# A minibinder's strands against a bacterial DUF2922 protein

The starting design is a 72-residue minibinder that lays four strands against a bacterial DUF2922 domain-containing protein. All structures and outcomes here are computed predictions, and none comes from an experiment.

Target sequence: MAITTTLRMSFRNQAGKTVSISLDNPKAGLTSAAVEAAMDLMIAKNIFTTSGGDLVSKYDAKLISTDTTDLYNPPA

Starting binder sequence: SYYKDIDVEAMVDDNNIFIIMISKKTVSKKLAKRIAKRYVKRYEKKKGKDLLGIVMYRFNNKPGVFAVDADD

Folding the sequences together gives this model.
């Protein structure tokens, strides 16, 4: 049984396609303002080049939580 | 930069430190985390408060991101 959380940051690239970069298991205290600043920095520093070109704008950012419950596990 | 072949830049914003790491070579996740923790600890001492590290990297043309703090 596990809850996992991923921050998915989505951008538009030069080709007009939406692309995403994910941060697994973000720490407590991550604010929306910090996420926006990180995304702006990713664009400004041109760190994330895609097949459709550079990132040009922010699209959205979502925290995605998945709760996995085991209904059956193989015997030990 | 602190390490050969890895360009590191750090920027503090409120309770966060953004750490940008760029290298033409592949860098292991373990080494990247070790470098990032050093920057977090150094800047926490300078600022006198806890900081959440957000590492943004591009190693061997492969980008990524992870979070770190001094206790990690």
């Amino acid at each position: 049984m596990a809850i996992t959380t991923t921050l998915r940051m989505s951008f538009r690239n030069q080709a007009g396609k939406t692309v995403s970069i994910s941060l697994d298991n973000p720490k407590a205290g991550l604010t929306s303002a910090a996420v926006e600043a990180a995304m702006d920095l990713m664009i400004a520093k041109n760190i994330f080049t895609t097949s459709g070109g550079d990132l040009v704008s922010k699209y959205d950012a979502k925290l995605i939580s998945t709760d996995t419950t085991d209904l059956y596990n193989p015997p030990a | 930069s602190y390490y050969k072949d890895i360009d590191v830049e750090a920027m503090v914003d409120d309770n966060n430190i953004f750490i940008i790491m760029i290298s033409k070579k592949t860098v292991s996740k373990k080494l990247a985390k070790r470098i990032a923790k050093r920057y977090v600890k150094r800047y926490e001492k300078k600022k006198g408060k806890d900081l959440l590290g957000i590492v943004m990297y591009r190693f061997n043309n492969k980008p990524g991101v992870f979070a770190v703090d001094a206790d990690d």

The binder's Met11, Phe18, Ile20 and Met56 cover a target helix along Ala37, Ala38, Leu41, Met42 and Lys45, and its Glu9 pairs with that lysine. Binder Arg58 and Pro63 meet a target loop at Ile47 and Phe48, binder Leu52 meets another at Lys27 and Leu30, and binder Val65 rests on a target strand at Leu23. Each candidate is made from the best design so far, called the template.

## The Phe48 loop and the approach to the target helix

The first candidate carries Pro63→Ala, in the binder's fourth strand, where proline touches target Phe48. With this substitution in place, the binder is predicted to outbind the template. Alanine reaches both Ile47 and Phe48 of the target, and the pose shifts, bringing binder Asp13 against target Leu30. Removing proline's backbone constraint may let the strand settle differently. Ala63 is carried forward.

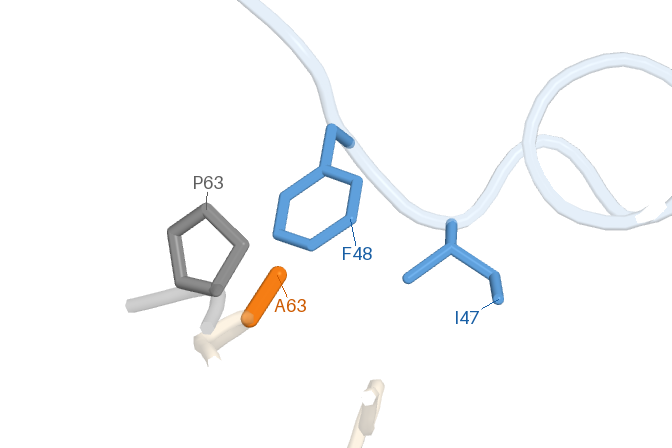
Pro63→Ala beside target Ile47 and Phe48, with the old side chain gray, the new one orange and target residues blue. Dashes in these pictures mark polar contacts in a single prediction; the text follows the consensus of the predictions, so the two can differ.

Asp13→Lys reverses the charge of a loop residue that touches target Leu30, Thr31 and Ala34 and hydrogen-bonds to Thr31. Compared with the template, this candidate shows essentially no change in predicted affinity. Lysine finds no steady partner, but the binder shifts and its Phe18 and Ile20 regain helix contacts, which may compensate. The template stays.

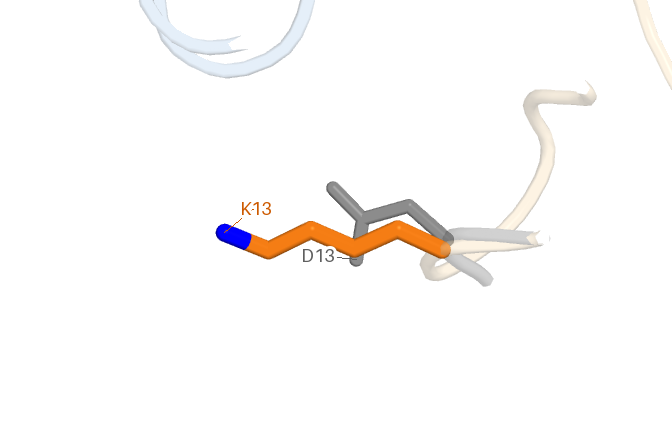
Asp13→Lys, with the old binder laid onto the new pose and no target residue near enough to draw.

Asn15→Pro replaces a residue that lies against target Lys27 and hydrogen-bonds to the backbone of target Ala28. Following this substitution, the target is expected to be bound far more weakly than by the template. Proline keeps neither contact, and neighboring binder residues lose hold of target Gly29 and Leu30. The asparagine plausibly anchors this loop.

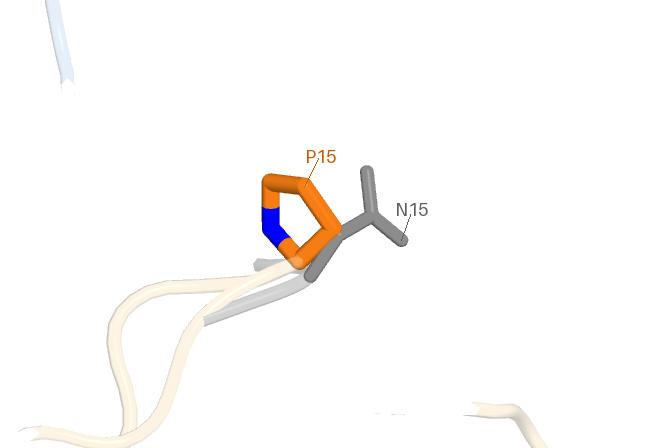
Asn15→Pro, with the old binder laid onto the new pose and no target residue within drawing range.

The next candidate combines Asn15→Val, at that same position, with Arg58→Ser. The arginine leans on target Ile47 and hydrogen-bonds to target Thr49 and the backbone of Asn46 and Ile47. In terms of predicted binding, the pair makes the binder far inferior to the template. Valine has no stable contact, serine only grazes target Ile47, and the pose moves. Lost hydrogen bonds are a likely cause, though the two effects cannot be separated.

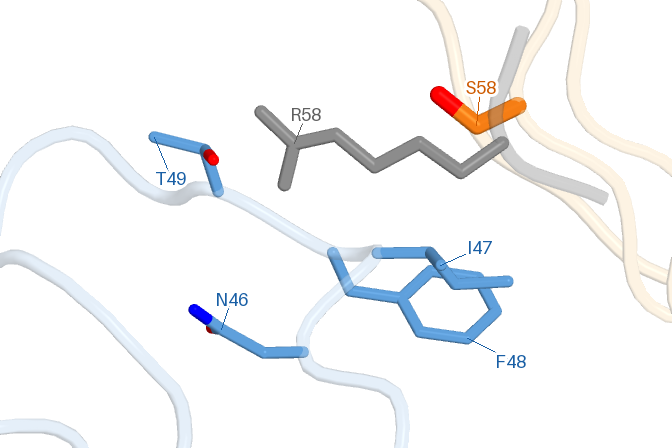
Arg58→Ser beside target Asn46, Ile47, Phe48 and Thr49.

Asp13→Tyr puts an aromatic ring in place of the aspartate bonded to target Thr31. With tyrosine there, the binder appears to match the template in modelled affinity. The ring lies on target Ala34 and Ala37, and binder Phe18 and Ile20 again recover helix contacts. One set of contacts seems to trade for another, and Asp13 stays.

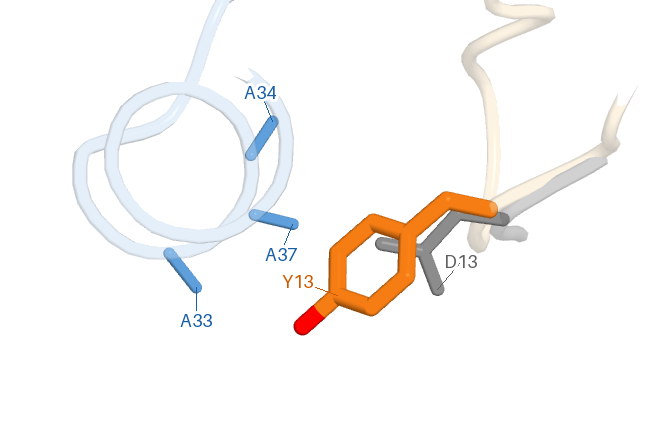
Asp13→Tyr near target Ala33, Ala34 and Ala37, with the old binder laid onto the new pose.

## The face of the helix

Phe18→Tyr and Met56→Ile come together. In the template, the phenylalanine touches target Leu7, Leu30, Ala34, Val35 and Ala38, and the methionine touches target Met42. Relative to that template, the candidate shows a gain in predicted affinity.

The pose shifts, placing Tyr18 on target Ala37, Ala38 and Leu41, while Ile56 spans target Met42, Ile47 and Phe48. Branched isoleucine may fill the space between helix and loop, and tyrosine's hydroxyl may favor a more exposed position for the ring. Neither can be credited alone, and both enter the template.

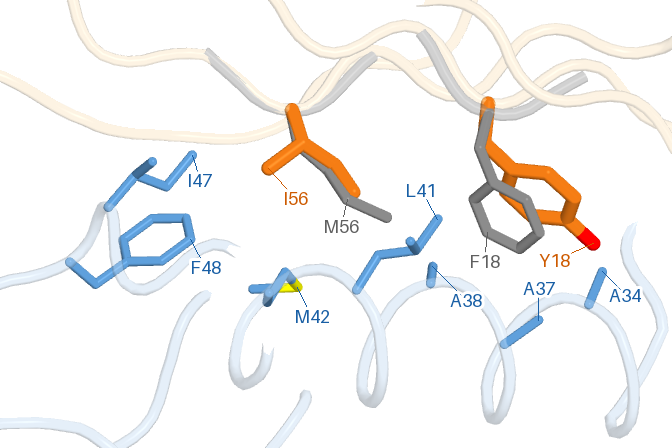
Phe18→Tyr and Met56→Ile against target Ala37, Ala38, Leu41, Met42, Ile47 and Phe48, with the old binder laid onto the new pose.

## The Leu23 strand and the Lys27 loop

Ala67→Phe enlarges a small side chain that touches target Leu23. After this change, the target is predicted to be held far less well than by the template. The ring reaches target Leu23, Pro26, Lys27 and Leu30, while binder Ile54 leaves target Ala38. The added contacts do not explain the loss, although a rigid ring may fit this surface awkwardly.

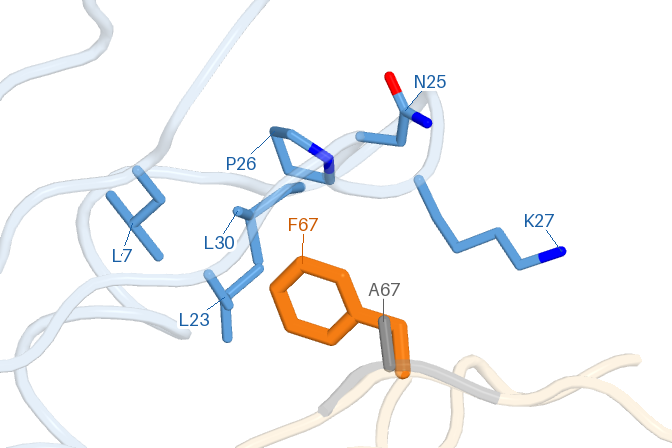
Ala67→Phe among target Leu23, Pro26, Lys27 and Leu30.

Val65→Ile adds one carbon to a residue seated on target Leu23 and Met42. For binding, the computed result is a design inferior to the template. Isoleucine keeps target Leu23 but exchanges Met42 for Met9, and binder Ile54 again loses target Ala38. Room here is probably limited.

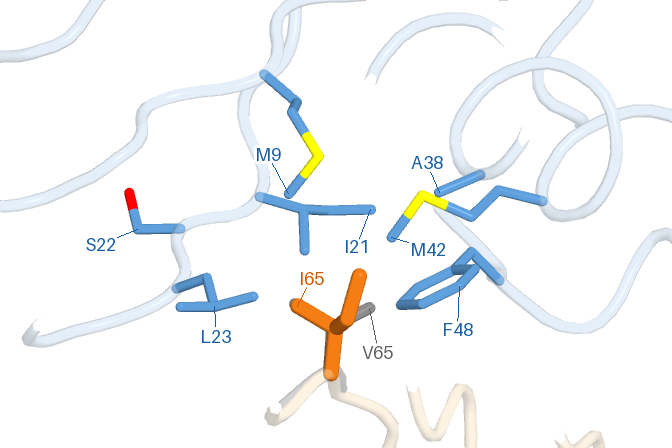
Val65→Ile near target Met9, Leu23 and Met42.

Val65→Ala instead trims that same valine. With alanine in place, the binder is expected to bind about as well as the template. It retains target Leu23, gives up Met42 and forms a backbone-to-backbone hydrogen bond with target Asp24, which may repay the lost packing. The template keeps valine.

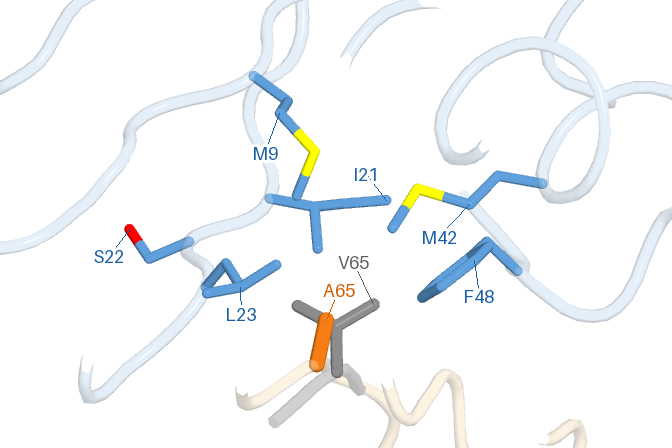
Val65→Ala near target Ile21, Ser22, Leu23 and Met42.

Leu52→Lys is paired with Asp72→Tyr. The leucine touches target Lys27 and Leu30, and the aspartate forms a salt bridge with that same Lys27. Against the template, this candidate shows a loss of predicted affinity. Lys52 touches target Lys27 and Gly29 but misses Leu30, and Tyr72 makes no lasting contact. Adding a positive charge and removing a negative one near a target lysine could both hurt.

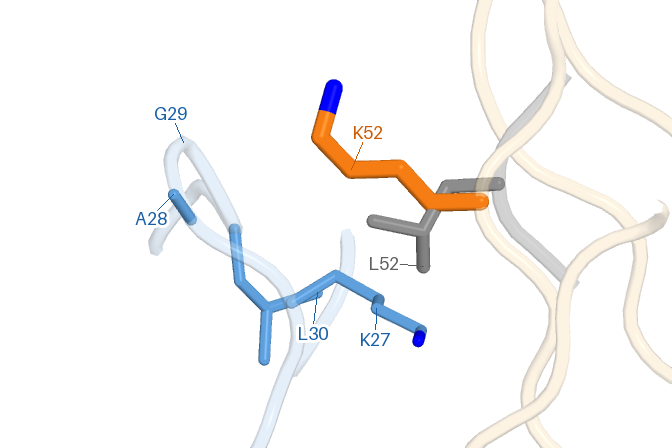
Leu52→Lys beside target Lys27, Ala28, Gly29 and Leu30.

## The hydrophobic surface between the loops

Ile56→Gly removes the side chain spanning target Met42, Ile47 and Phe48. Following this substitution, modelled binding is far weaker than the template's. Glycine merely brushes target Ile47, and new contacts by binder Ile20 and Val65 do not make up for it. The change likely leaves a cavity and may also loosen the strand.

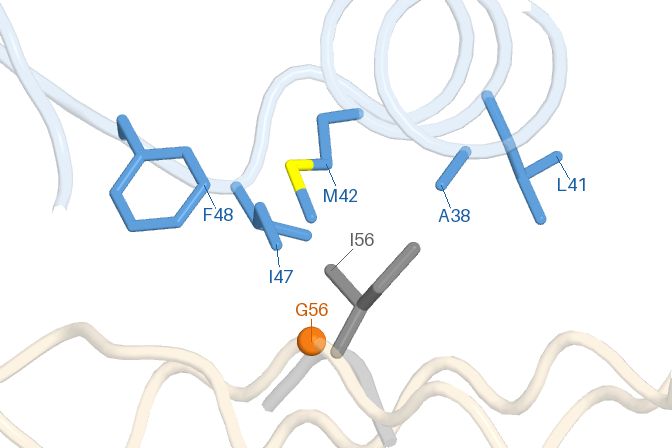
Ile56→Gly facing target Ala38, Leu41, Met42, Ile47 and Phe48.

Ala67→Met returns to the alanine beside target Leu23. As far as predicted binding goes, it makes the binder superior to the template. Methionine touches target Leu23, Pro26, Lys27 and Leu30, and binder Asp69 now meets Lys27 too. Phenylalanine reaches the same residues, so the difference presumably lies in shape: a flexible chain can follow a surface that a flat ring cannot. Met67 joins the template.

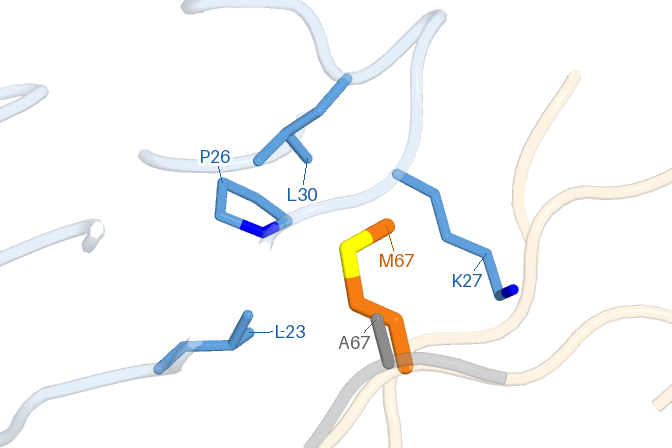
Ala67→Met among target Leu23, Pro26, Lys27 and Leu30.

Tyr18→Leu replaces the ring lying across target Ala37, Ala38 and Leu41. With leucine in place, the binder is predicted to fall far short of the template. It keeps target Ala37 and Leu41 but loses Ala38. Small alanines leave a shallow patch on a helix, which a broad ring probably covers better.

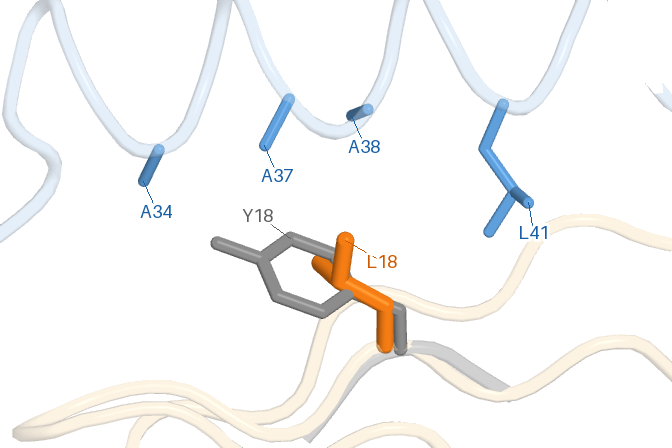
Tyr18→Leu over target Ala34, Ala37, Ala38 and Leu41.

Ile54→Glu and Phe66→Leu alter two residues in only light contact, the first with target Leu30, Ala34 and Ala38, the second with target Leu23. In comparison to the template, the candidate shows a large loss of computed affinity. No reliable pose emerges, so its contacts cannot be read. A charge facing nonpolar surface or a disturbed binder fold could be responsible.

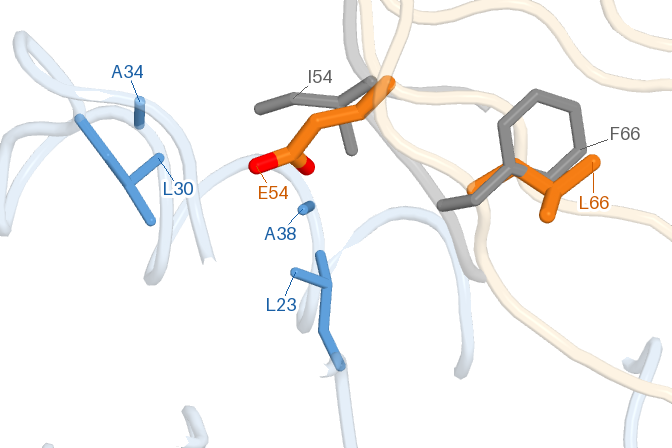
Ile54→Glu and Phe66→Leu laid onto the earlier pose, near target Leu23, Leu30, Ala34 and Ala38.

## Around Lys45, Met42 and Phe48

Glu9→Asp shortens the acid that forms a salt bridge with target Lys45. After the substitution, the target is expected to be bound about as well as by the template. Aspartate preserves the bridge, suggesting that charge matters more than reach. Glu9 stays.

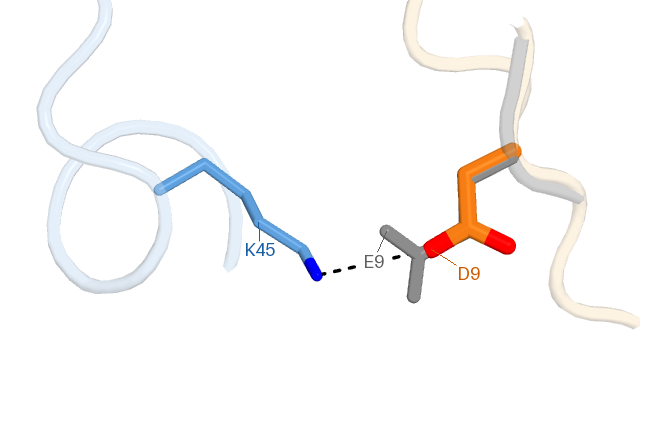
Glu9→Asp beside target Lys45.

Ile56→Glu introduces an acid where isoleucine now touches target Ala38, Met42, Ile47 and Phe48. In modelled binding, this leaves the candidate inferior to the template. Glutamate keeps all but Phe48. Its carbon chain seems to supply some packing that glycine cannot, but shielding its charge from water is probably costly.

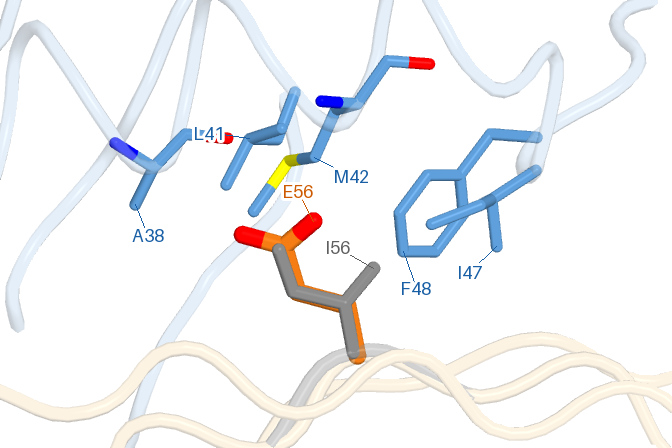
Ile56→Glu facing target Ala38, Leu41, Met42, Ile47 and Phe48.

Val65→His puts a polar ring where valine meets target Leu23 and Met42. With histidine there, the binder is predicted to underperform the template by a wide margin. Its placement is too uncertain to assign contacts, but the result agrees with the limited room suggested by isoleucine.

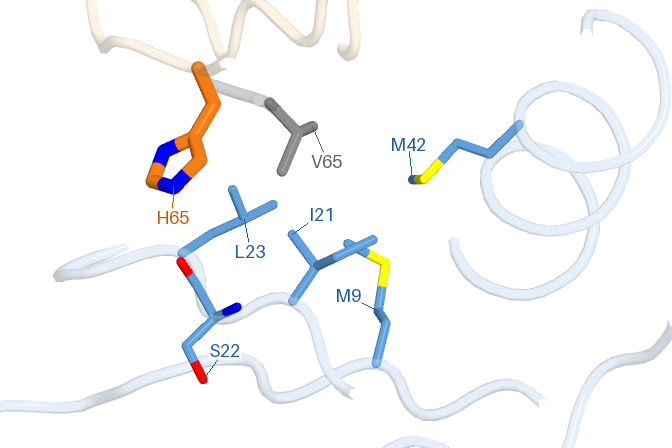
Val65→His near target Met9, Ile21, Ser22, Leu23 and Met42.

Gly64→Ile adds a side chain where glycine just skims target Phe48. Measured against the template's prediction, this candidate shows a loss of expected affinity. Isoleucine gains no steady contact, while binder Ile20 loses target Ile47 and binder Leu52 loses target Leu30. The bulk may disturb how the strands sit.

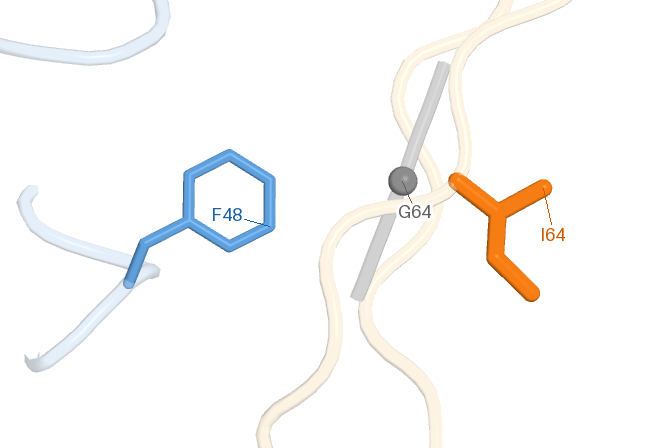
Gly64→Ile near target Phe48.

Glu9→Leu removes the charge paired with target Lys45. Following this substitution, the target is predicted to be bound less well than by the template. Leucine hardly reaches the lysine and cannot form a salt bridge. Together with the aspartate result, this points to negative charge as the useful feature.

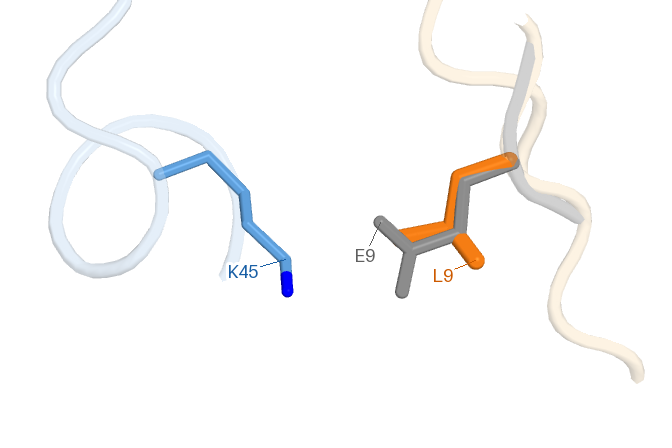
Glu9→Leu beside target Lys45.

## The whole interface

The best design carries Pro63→Ala, Phe18→Tyr, Met56→Ile and Ala67→Met, and is predicted to bind far better than the starting design, with a confidently modelled interface.

Final binder sequence: SYYKDIDVEAMVDDNNIYIIMISKKTVSKKLAKRIAKRYVKRYEKKKGKDLLGIVIYRFNNKAGVFMVDADD

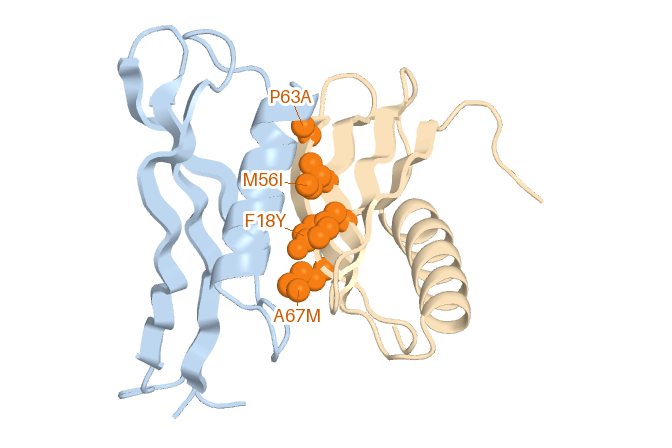
The final complex, with the target pale blue, the binder pale orange and the side chains that differ from the start as orange spheres.

The predictions favor a closely fitted hydrophobic center. On the binder, that means an aromatic ring at position 18 over the helix alanines, isoleucine at 56 between target Met42 and Phe48, and flexible methionine at 67 beside the target's Lys27 loop. They also favor small residues along the fourth strand: alanine at 63, glycine at 64, and valine or alanine at 65. At the rim, they prefer an acid at 9 for target Lys45. Paired substitutions give less direct support for keeping binder Leu52, Ile54, Arg58, Phe66 and Asp72.

The same predictions argue against a gap or an acid at binder position 56, extra bulk at 64 or 65, a rigid ring at 67 and, at least in the earlier pose, proline at 15. On this target, matching shape and charge appears to count for more than simply touching more residues.